# Shaping a nanobody against a cold-shock domain protein

A phenylalanine in a loop near the end of the chain is the landmark of this site on a CSD (cold-shock domain) containing protein from Alphaproteobacteria. All structures and outcomes below were computed, and none was tested in the laboratory.

Target sequence: MPTGTIKYLDRGGAWGFISRDDKQPKVFVHVRAAERAGFTELRRGQRWRFTLVERPKGGFEADDLEMLFDEPPPPGR

Starting nanobody (VHH): QLQLVESGGGLVQAGGSMRLSCAASRNIADFAVGWHRQAPGKQRELVAKILRERTSYADSVKGRFTISRDNTKNTVYLQMNSLKVEDTAVYYCAALDYRIVKTYWGQGTQVTVSS

Structure prediction before any mutation:
């Protein structure tokens, strides 16, 4: 399942784009996808695992969002 | 500033049970909280997470582990049943404030499962 980081949000926070870790084209995400996953908002820098679903007008958007935790620095290394 | 302290680890025989606690220094009701583990020589893996009443589990622990929270105590728990030697690891609690995109980690508690 692809993963990525929100690099762009609209001014109202209603939608944005996820920059994918696998270097594939960025993917649209709407705040309702975050709400379906139990979050109240999108923020620039959030890390997500997601699926691609077809939009009614063509193209894909992110859904089935799963939050990723940041990796800490290794202890003592 | 948020501090997380894990407790409850130790030595347990295979087939046994153990409950881990992650006590937070302040309210974390709106944080996503995850239990992670790292066995020697392996990458750290998420085993269970909770956001509000939503929970999820790694396939390797489904049906054996249960994550829960008590917001009146600012504490998140991991109940581990039917423990296997493969569950031996350092277990870490992480709390993510997704509004500021900040993750806080505890120092870990050792769980050792003997056969």
């Amino acid at each position: 399942m692809p993963t990525g980081t929100i690099k762009y949000l609209d001014r109202g926070g209603a939608w944005g784009f996820i920059s994918r870790d696998d270097k594939q084209p960025k993917v649209f995400v709407h705040v309702r996808a975050a709400e379906r996953a139990g979050f109240t908002e999108l923020r620039r820098g959030q890390r997500w695992r997601f699926t691609l679903v077809e939009r009614p007008k063509g193209g894909f958007e992110a859904d089935d969002l799963e939050m990723l935790f940041d990796e800490p620095p290794p202890p003592g290394r | 500033q948020l501090q997380l302290v894990e407790s409850g680890g130790g030595l347990v025989q295979a087939g046994g049970s153990m409950r881990l606690s992650c006590a937070a220094s302040r309210n974390i009701a709106d944080f996503a909280v995850g239990w992670h583990r790292q066995a020697p020589g392996k990458q750290r893996e998420l085993v269970a997470k909770i956001l509000r009443e939503r929970t999820s589990y790694a396939d390797s622990v489904k049906g054996r582990f249960t994550i829960s929270r008590d917001n009146t105590k600012n504490t998140v728990y991991l109940q581990m049943n039917s423990l296997k030697v493969e569950d031996t690891a350092v277990y870490y609690c992480a709390a993510l404030d997704y509004r500021i995109v900040k993750t806080y980690w505890g120092q870990g508690t050792q769980v050792t499962v003997s056969s």

Residues are numbered sequentially along each chain, not by an antibody scheme. In the starting model, that phenylalanine, target Phe69, lay against binder His36, Ala94, Leu96 and Thr103. The nanobody's CDR2 loop met target Gly38 and Phe39, while CDR3 also reached target Thr40, Glu41, Gly45, Gln46 and Met67.

## The edges of the CDR3 contact

The first candidate, T103N, was expected to be a weaker binder than the start. Binder Thr103 had rested on target Phe69, whereas asparagine only grazed it and the neighbouring Asp70 and Glu71. Threonine's methyl group may have suited the ring better in this setting.

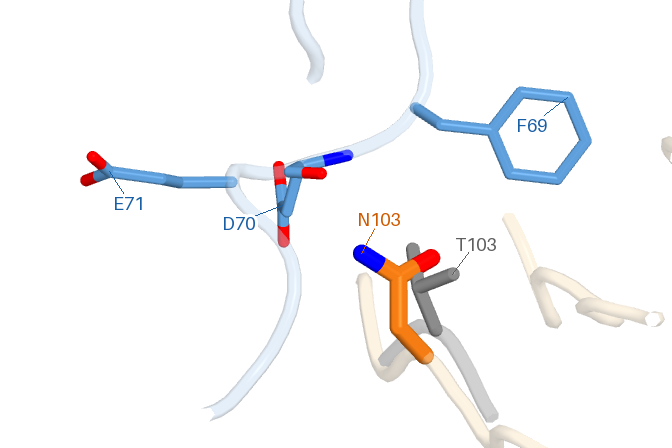
T103N beside target Phe69, Asp70 and Glu71, with the old side chain gray, the new one orange and target residues blue. Throughout, dashed lines are the polar contacts of just the one model drawn; some don't hold up in repeat predictions, and the text doesn't count them.

With L51W/R52Q/V101I, computed binding went down. Binder Trp51 still covered target Gly38 and Phe39, Ile101 still met target Gly45 and Gln46, and position 52 stayed marginal. Hydrogen bonds from CDR3 to the side chain of target Thr40 disappeared, but no single mutation could be blamed.

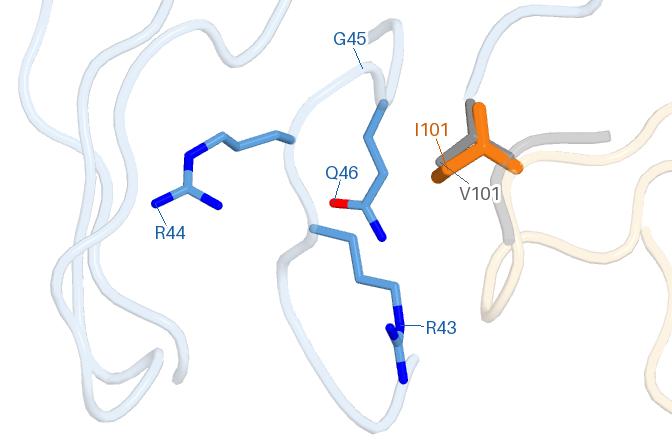
V101I near target Arg43, Arg44, Gly45 and Gln46.

## Around target Phe39 and Phe69

V33W, in CDR1, weakened the modelled interaction. Despite its size, tryptophan only skimmed target Phe69, as valine had. Elsewhere, binder Arg99 lost its backbone hydrogen bond to target Arg43, so the bulk may have disturbed CDR3 indirectly.

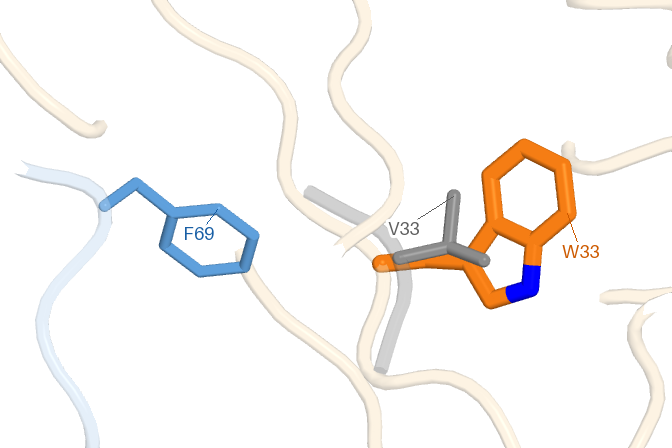
V33W with target Phe69.

The candidate L51I/R54K/Y98R was less likely to bind, by the model. Binder Ile51 and Lys54 drew away from the target's Arg36 to Phe39 stretch, giving up a hydrogen bond to its backbone. Binder Arg98 kept contact with target Phe39 and bonded to the Gly38 backbone, but lost tyrosine's contacts with target Met67, Thr40 and Gln46. Either the looser CDR2 or a charge beside hydrophobic residues could have been responsible.

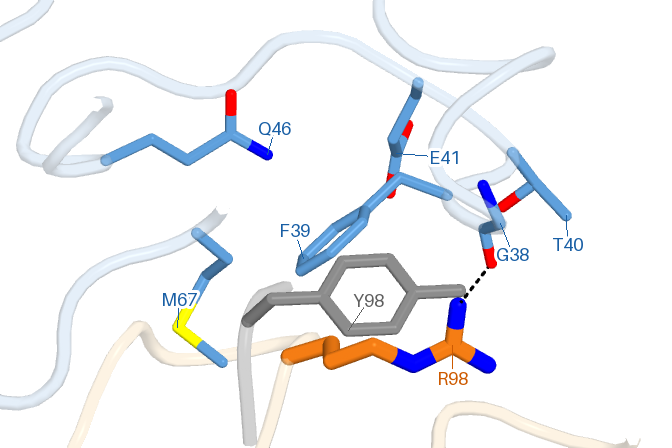
Y98R among target Gly38, Phe39, Thr40, Gln46 and Met67.

R52L alone was expected to reduce affinity. Arginine had only brushed target Gly38 and Thr40, and leucine brushed just Gly38. Such faint contacts did not explain the result.

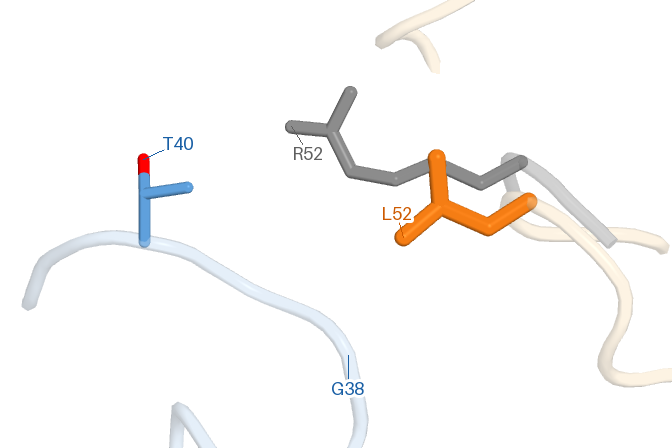
R52L near target Gly38 and Thr40.

After A94M, computed binding fell sharply. Binder Ala94 had sat directly against target Phe69, and with methionine the complex could not be placed reliably. The likeliest reading is that a small side chain here leaves room for the target's ring, while a long one competes for that space.

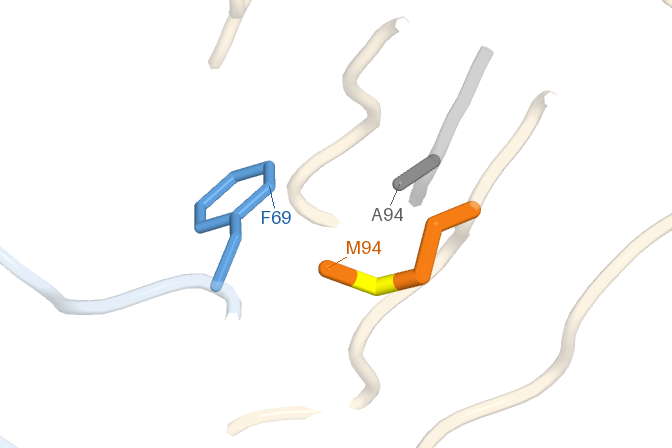
A94M with target Phe69.

G34I/A95V/Y98W made the modelled interaction much weaker and left no dependable arrangement to inspect. Binder Gly34 and Ala95 had lain at the fringe of target Phe69, and Tyr98 against target Phe39 and Met67. Every replacement added bulk, so crowding was plausible, though its source could not be isolated.

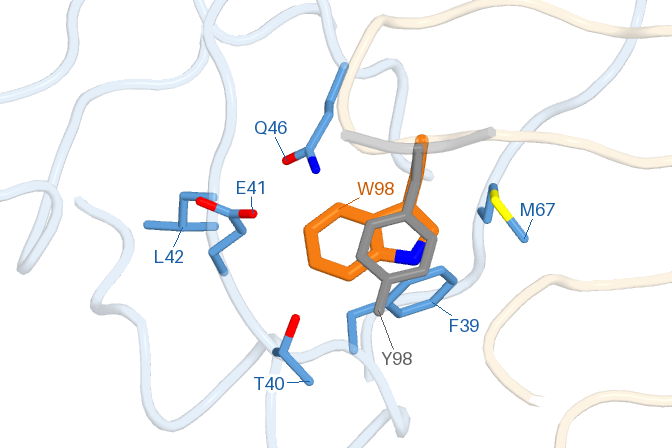
Y98W with target Phe39, Thr40, Glu41, Gln46 and Met67.

Y98Q left computed binding essentially unchanged, and the start remained the best design so far. Glutamine retained contact with target Phe39 and a hydrogen bond to the Thr40 backbone, but gave up tyrosine's other contacts. Binder Arg99 also lost its hydrogen bond to target Thr40 and its salt bridge with Glu41, while binder Trp105 gained target Glu71. Apparently neither the aromatic ring nor those polar links were essential, perhaps because water competes well for exposed polar groups.

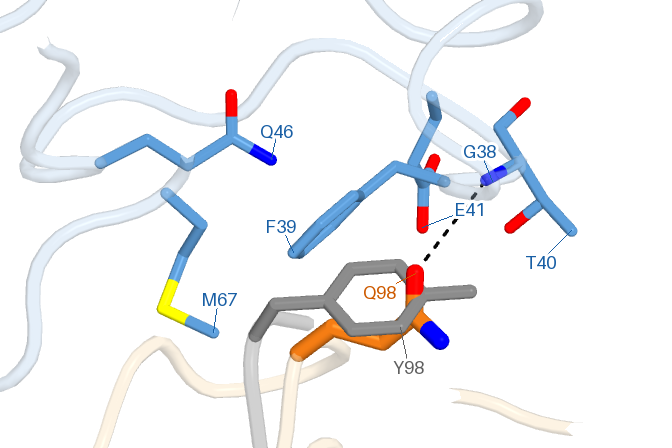
Y98Q among target Gly38, Phe39, Thr40, Gln46 and Met67.

The candidate A32Y/Y98I/T103N was expected to be a stronger binder, and became the best design so far. Where alanine had scarcely reached the target, binder Tyr32 spanned target Phe39, Met67 and Phe69 and hydrogen-bonded to the Met67 backbone. Tyrosine suits such a surface, offering a ring to hydrophobic side chains and a hydroxyl to the main chain. Binder Ile98 kept the nonpolar contacts with target Phe39 and Met67 without tyrosine's hydrogen bonds, and Asn103 now bonded to the backbone of target Phe69.

T103N had been unfavourable alone, so it either behaved differently here or was outweighed. Binder Tyr32 made the most conspicuous new contacts, but the credit belonged to the set.

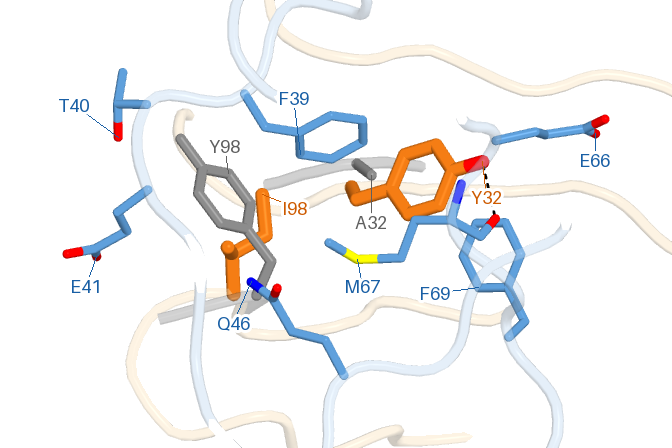
Y98I and A32Y with target Phe39, Thr40, Gln46, Met67 and Phe69.

## The CDR3 turn and its neighbours

Adding L51I/E53D/V101P strengthened the modelled interaction, and all three mutations were carried forward. Binder Ile51 touched target Gly38 as well as Phe39, Asp53 made no lasting contact, and Pro101 lay on target Gly45 and Gln46 as valine had. Binder Ile98 gained a backbone hydrogen bond to target Gln46, while binder Arg52 and Arg99 settled against target Thr40 and Glu41, respectively. Proline restricts the backbone and may have steadied the loop, although it was not tested alone.

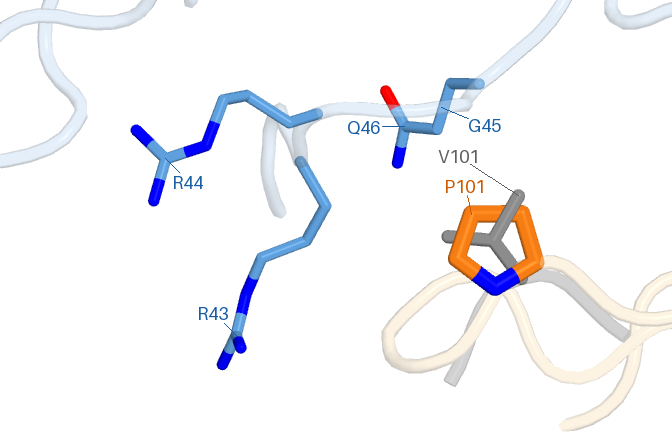
V101P near target Arg43, Arg44, Gly45 and Gln46.

With Y32E/I98Y/I100T, the nanobody was far less likely to bind, by the model, and no trustworthy complex emerged. Binder Ile100 had made no stable contact, and tyrosine at 98 had been accommodated in the starting design. Suspicion therefore fell on Y32E, which replaced a ring with a negative charge beside target Phe39, Met67 and Phe69.

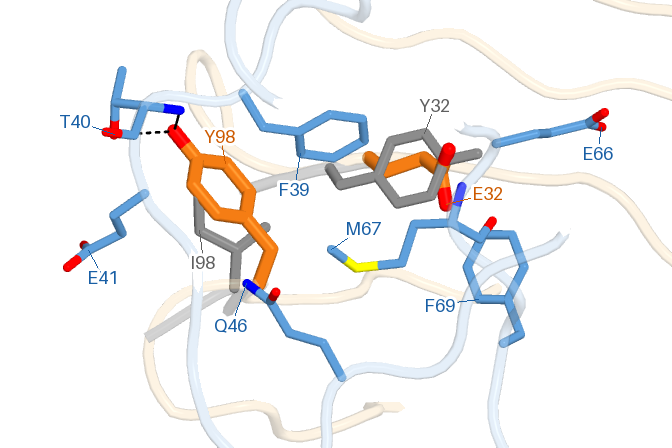
I98Y and Y32E with target Phe39, Thr40, Gln46, Met67 and Phe69.

I100T by itself was expected to enhance affinity, and joined the best design so far. Neither side chain held a consistent contact with the target, so the interface offered no explanation; a smaller, more polar residue may simply have suited the loop. The result also made I100T an unlikely culprit in the preceding candidate, showing how a useful mutation can hide in a poor combination.

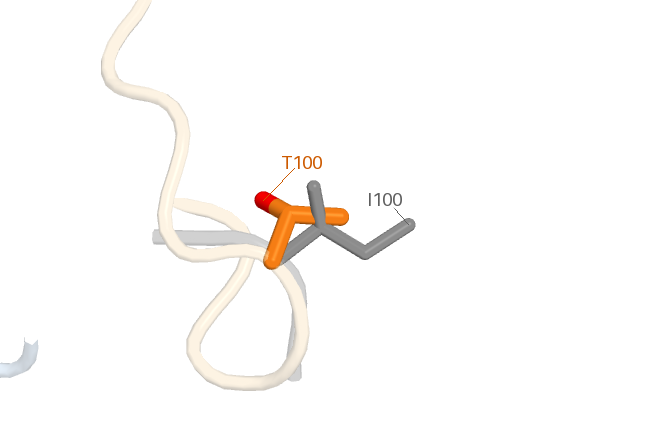
I100T, with no target residue close enough to be drawn.

Computed binding held steady with R99K, which was not kept. Lysine preserved the contacts with target Glu41 and Arg43, including the backbone hydrogen bond to Arg43, and added a salt bridge with Glu41. As with Y98Q, that bridge seemed to matter little.

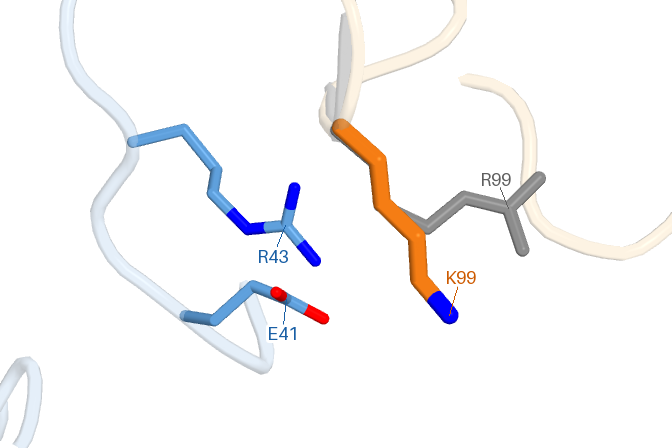
R99K with target Glu41 and Arg43.

## Across target Met67 and the Gly45–Gln46 strand

Y32S/R52E/I98L was expected to be a much weaker binder, and its position on the target was uncertain. Serine was probably too short to replace binder Tyr32 across the hydrophobic patch. However, the candidate also reversed a charge beside target Thr40 and reshaped the side chain facing target Phe39 and Met67, so the cause remained open.

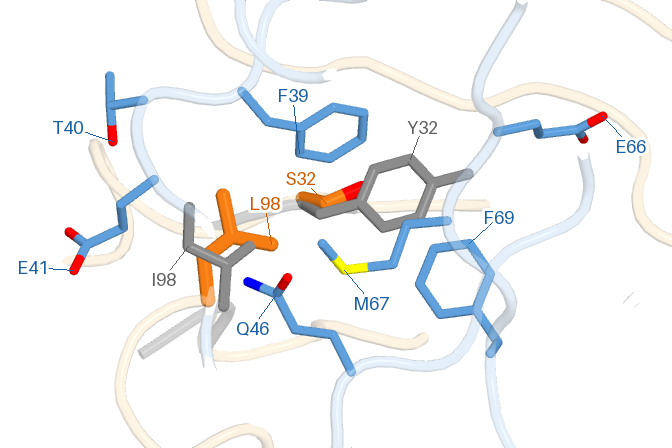
I98L and Y32S laid onto the earlier design's pose, with target Phe39, Thr40, Met67 and Phe69.

For V33L/I98L/P101S, computed binding dropped steeply. Binder Leu33 remained peripheral, and Leu98 still met target Phe39 and Met67 but lacked the backbone hydrogen bond to Gln46. Binder Ser101 largely let go of the target strand, and binder Arg52 and Arg99 lost contacts too. A new hydrogen bond from binder Asn103 to target Asp70 did not compensate for what looked like a loosened loop.

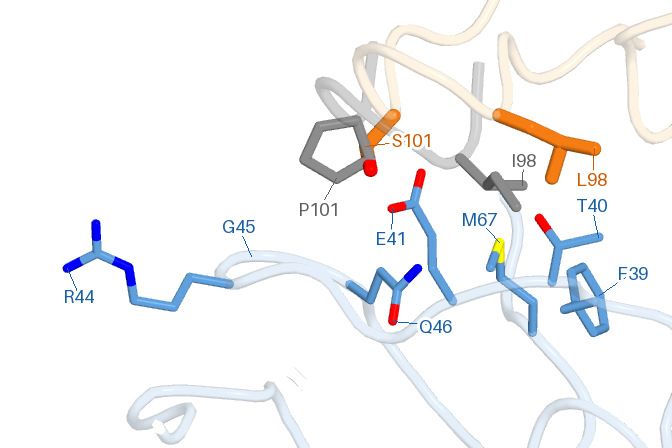
I98L and P101S with target Phe39, Gly45, Gln46 and Met67.

R52G/L96I/P101G was expected to reduce affinity greatly. Binder Ile96 retained leucine's contacts with target Met67 and Phe69, but the glycines lost hold of target Thr40, Gly45 and Gln46, and binder Arg99 no longer leaned on target Glu41 and Arg43. Glycine both removes a side chain and frees the backbone, and either effect could have contributed.

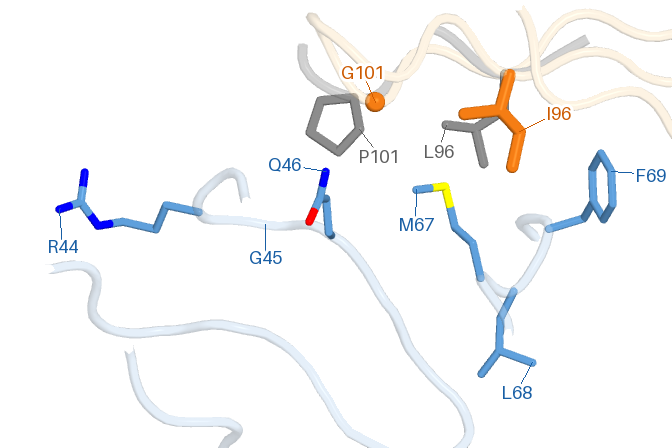
L96I and P101G with target Gly45, Gln46, Met67 and Phe69.

## The whole interface

The best design overall carried A32Y/L51I/E53D/Y98I/I100T/V101P/T103N. It was predicted to bind far more strongly than the start, with a confidently modelled interface.

Final sequence: QLQLVESGGGLVQAGGSMRLSCAASRNIADFYVGWHRQAPGKQRELVAKIIRDRTSYADSVKGRFTISRDNTKNTVYLQMNSLKVEDTAVYYCAALDIRTPKNYWGQGTQVTVSS

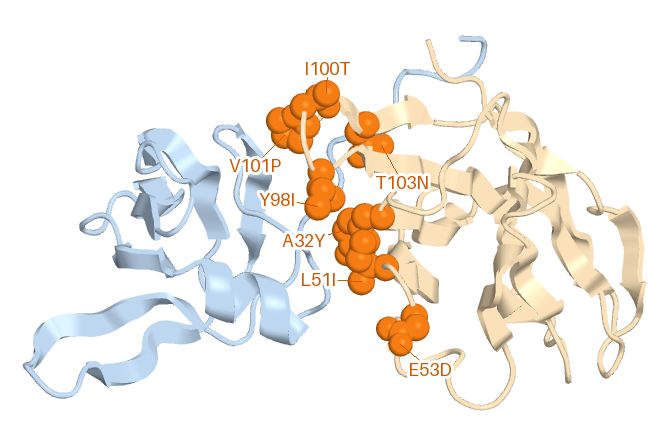
The final complex, with the target pale blue, the binder pale orange and side chains that differ from the start as orange spheres.

The predictions favor a binder that covers target Phe39, Met67 and Phe69 with well-fitted, largely nonpolar side chains: tyrosine at binder position 32, leucine at 96 and isoleucine at 51 and 98. Around target Phe69, they favor a small residue at binder position 94, accompanied in the model by framework His36 and Leu46. Binder Asn103 and Trp105 follow the target loop onward, while binder Lys49 pairs with target Glu66.

In CDR3, they favor proline at 101 against the target strand, threonine at 100, and backbone hydrogen bonds to target Arg43 and Gln46, with either arginine or lysine at binder position 99. They argue against bulky residues at binder positions 33 and 94 and against leucine in place of Arg52. On the less direct evidence of combined mutations, they also disfavor a small or acidic residue at 32, leucine at 98, and serine or glycine at 101.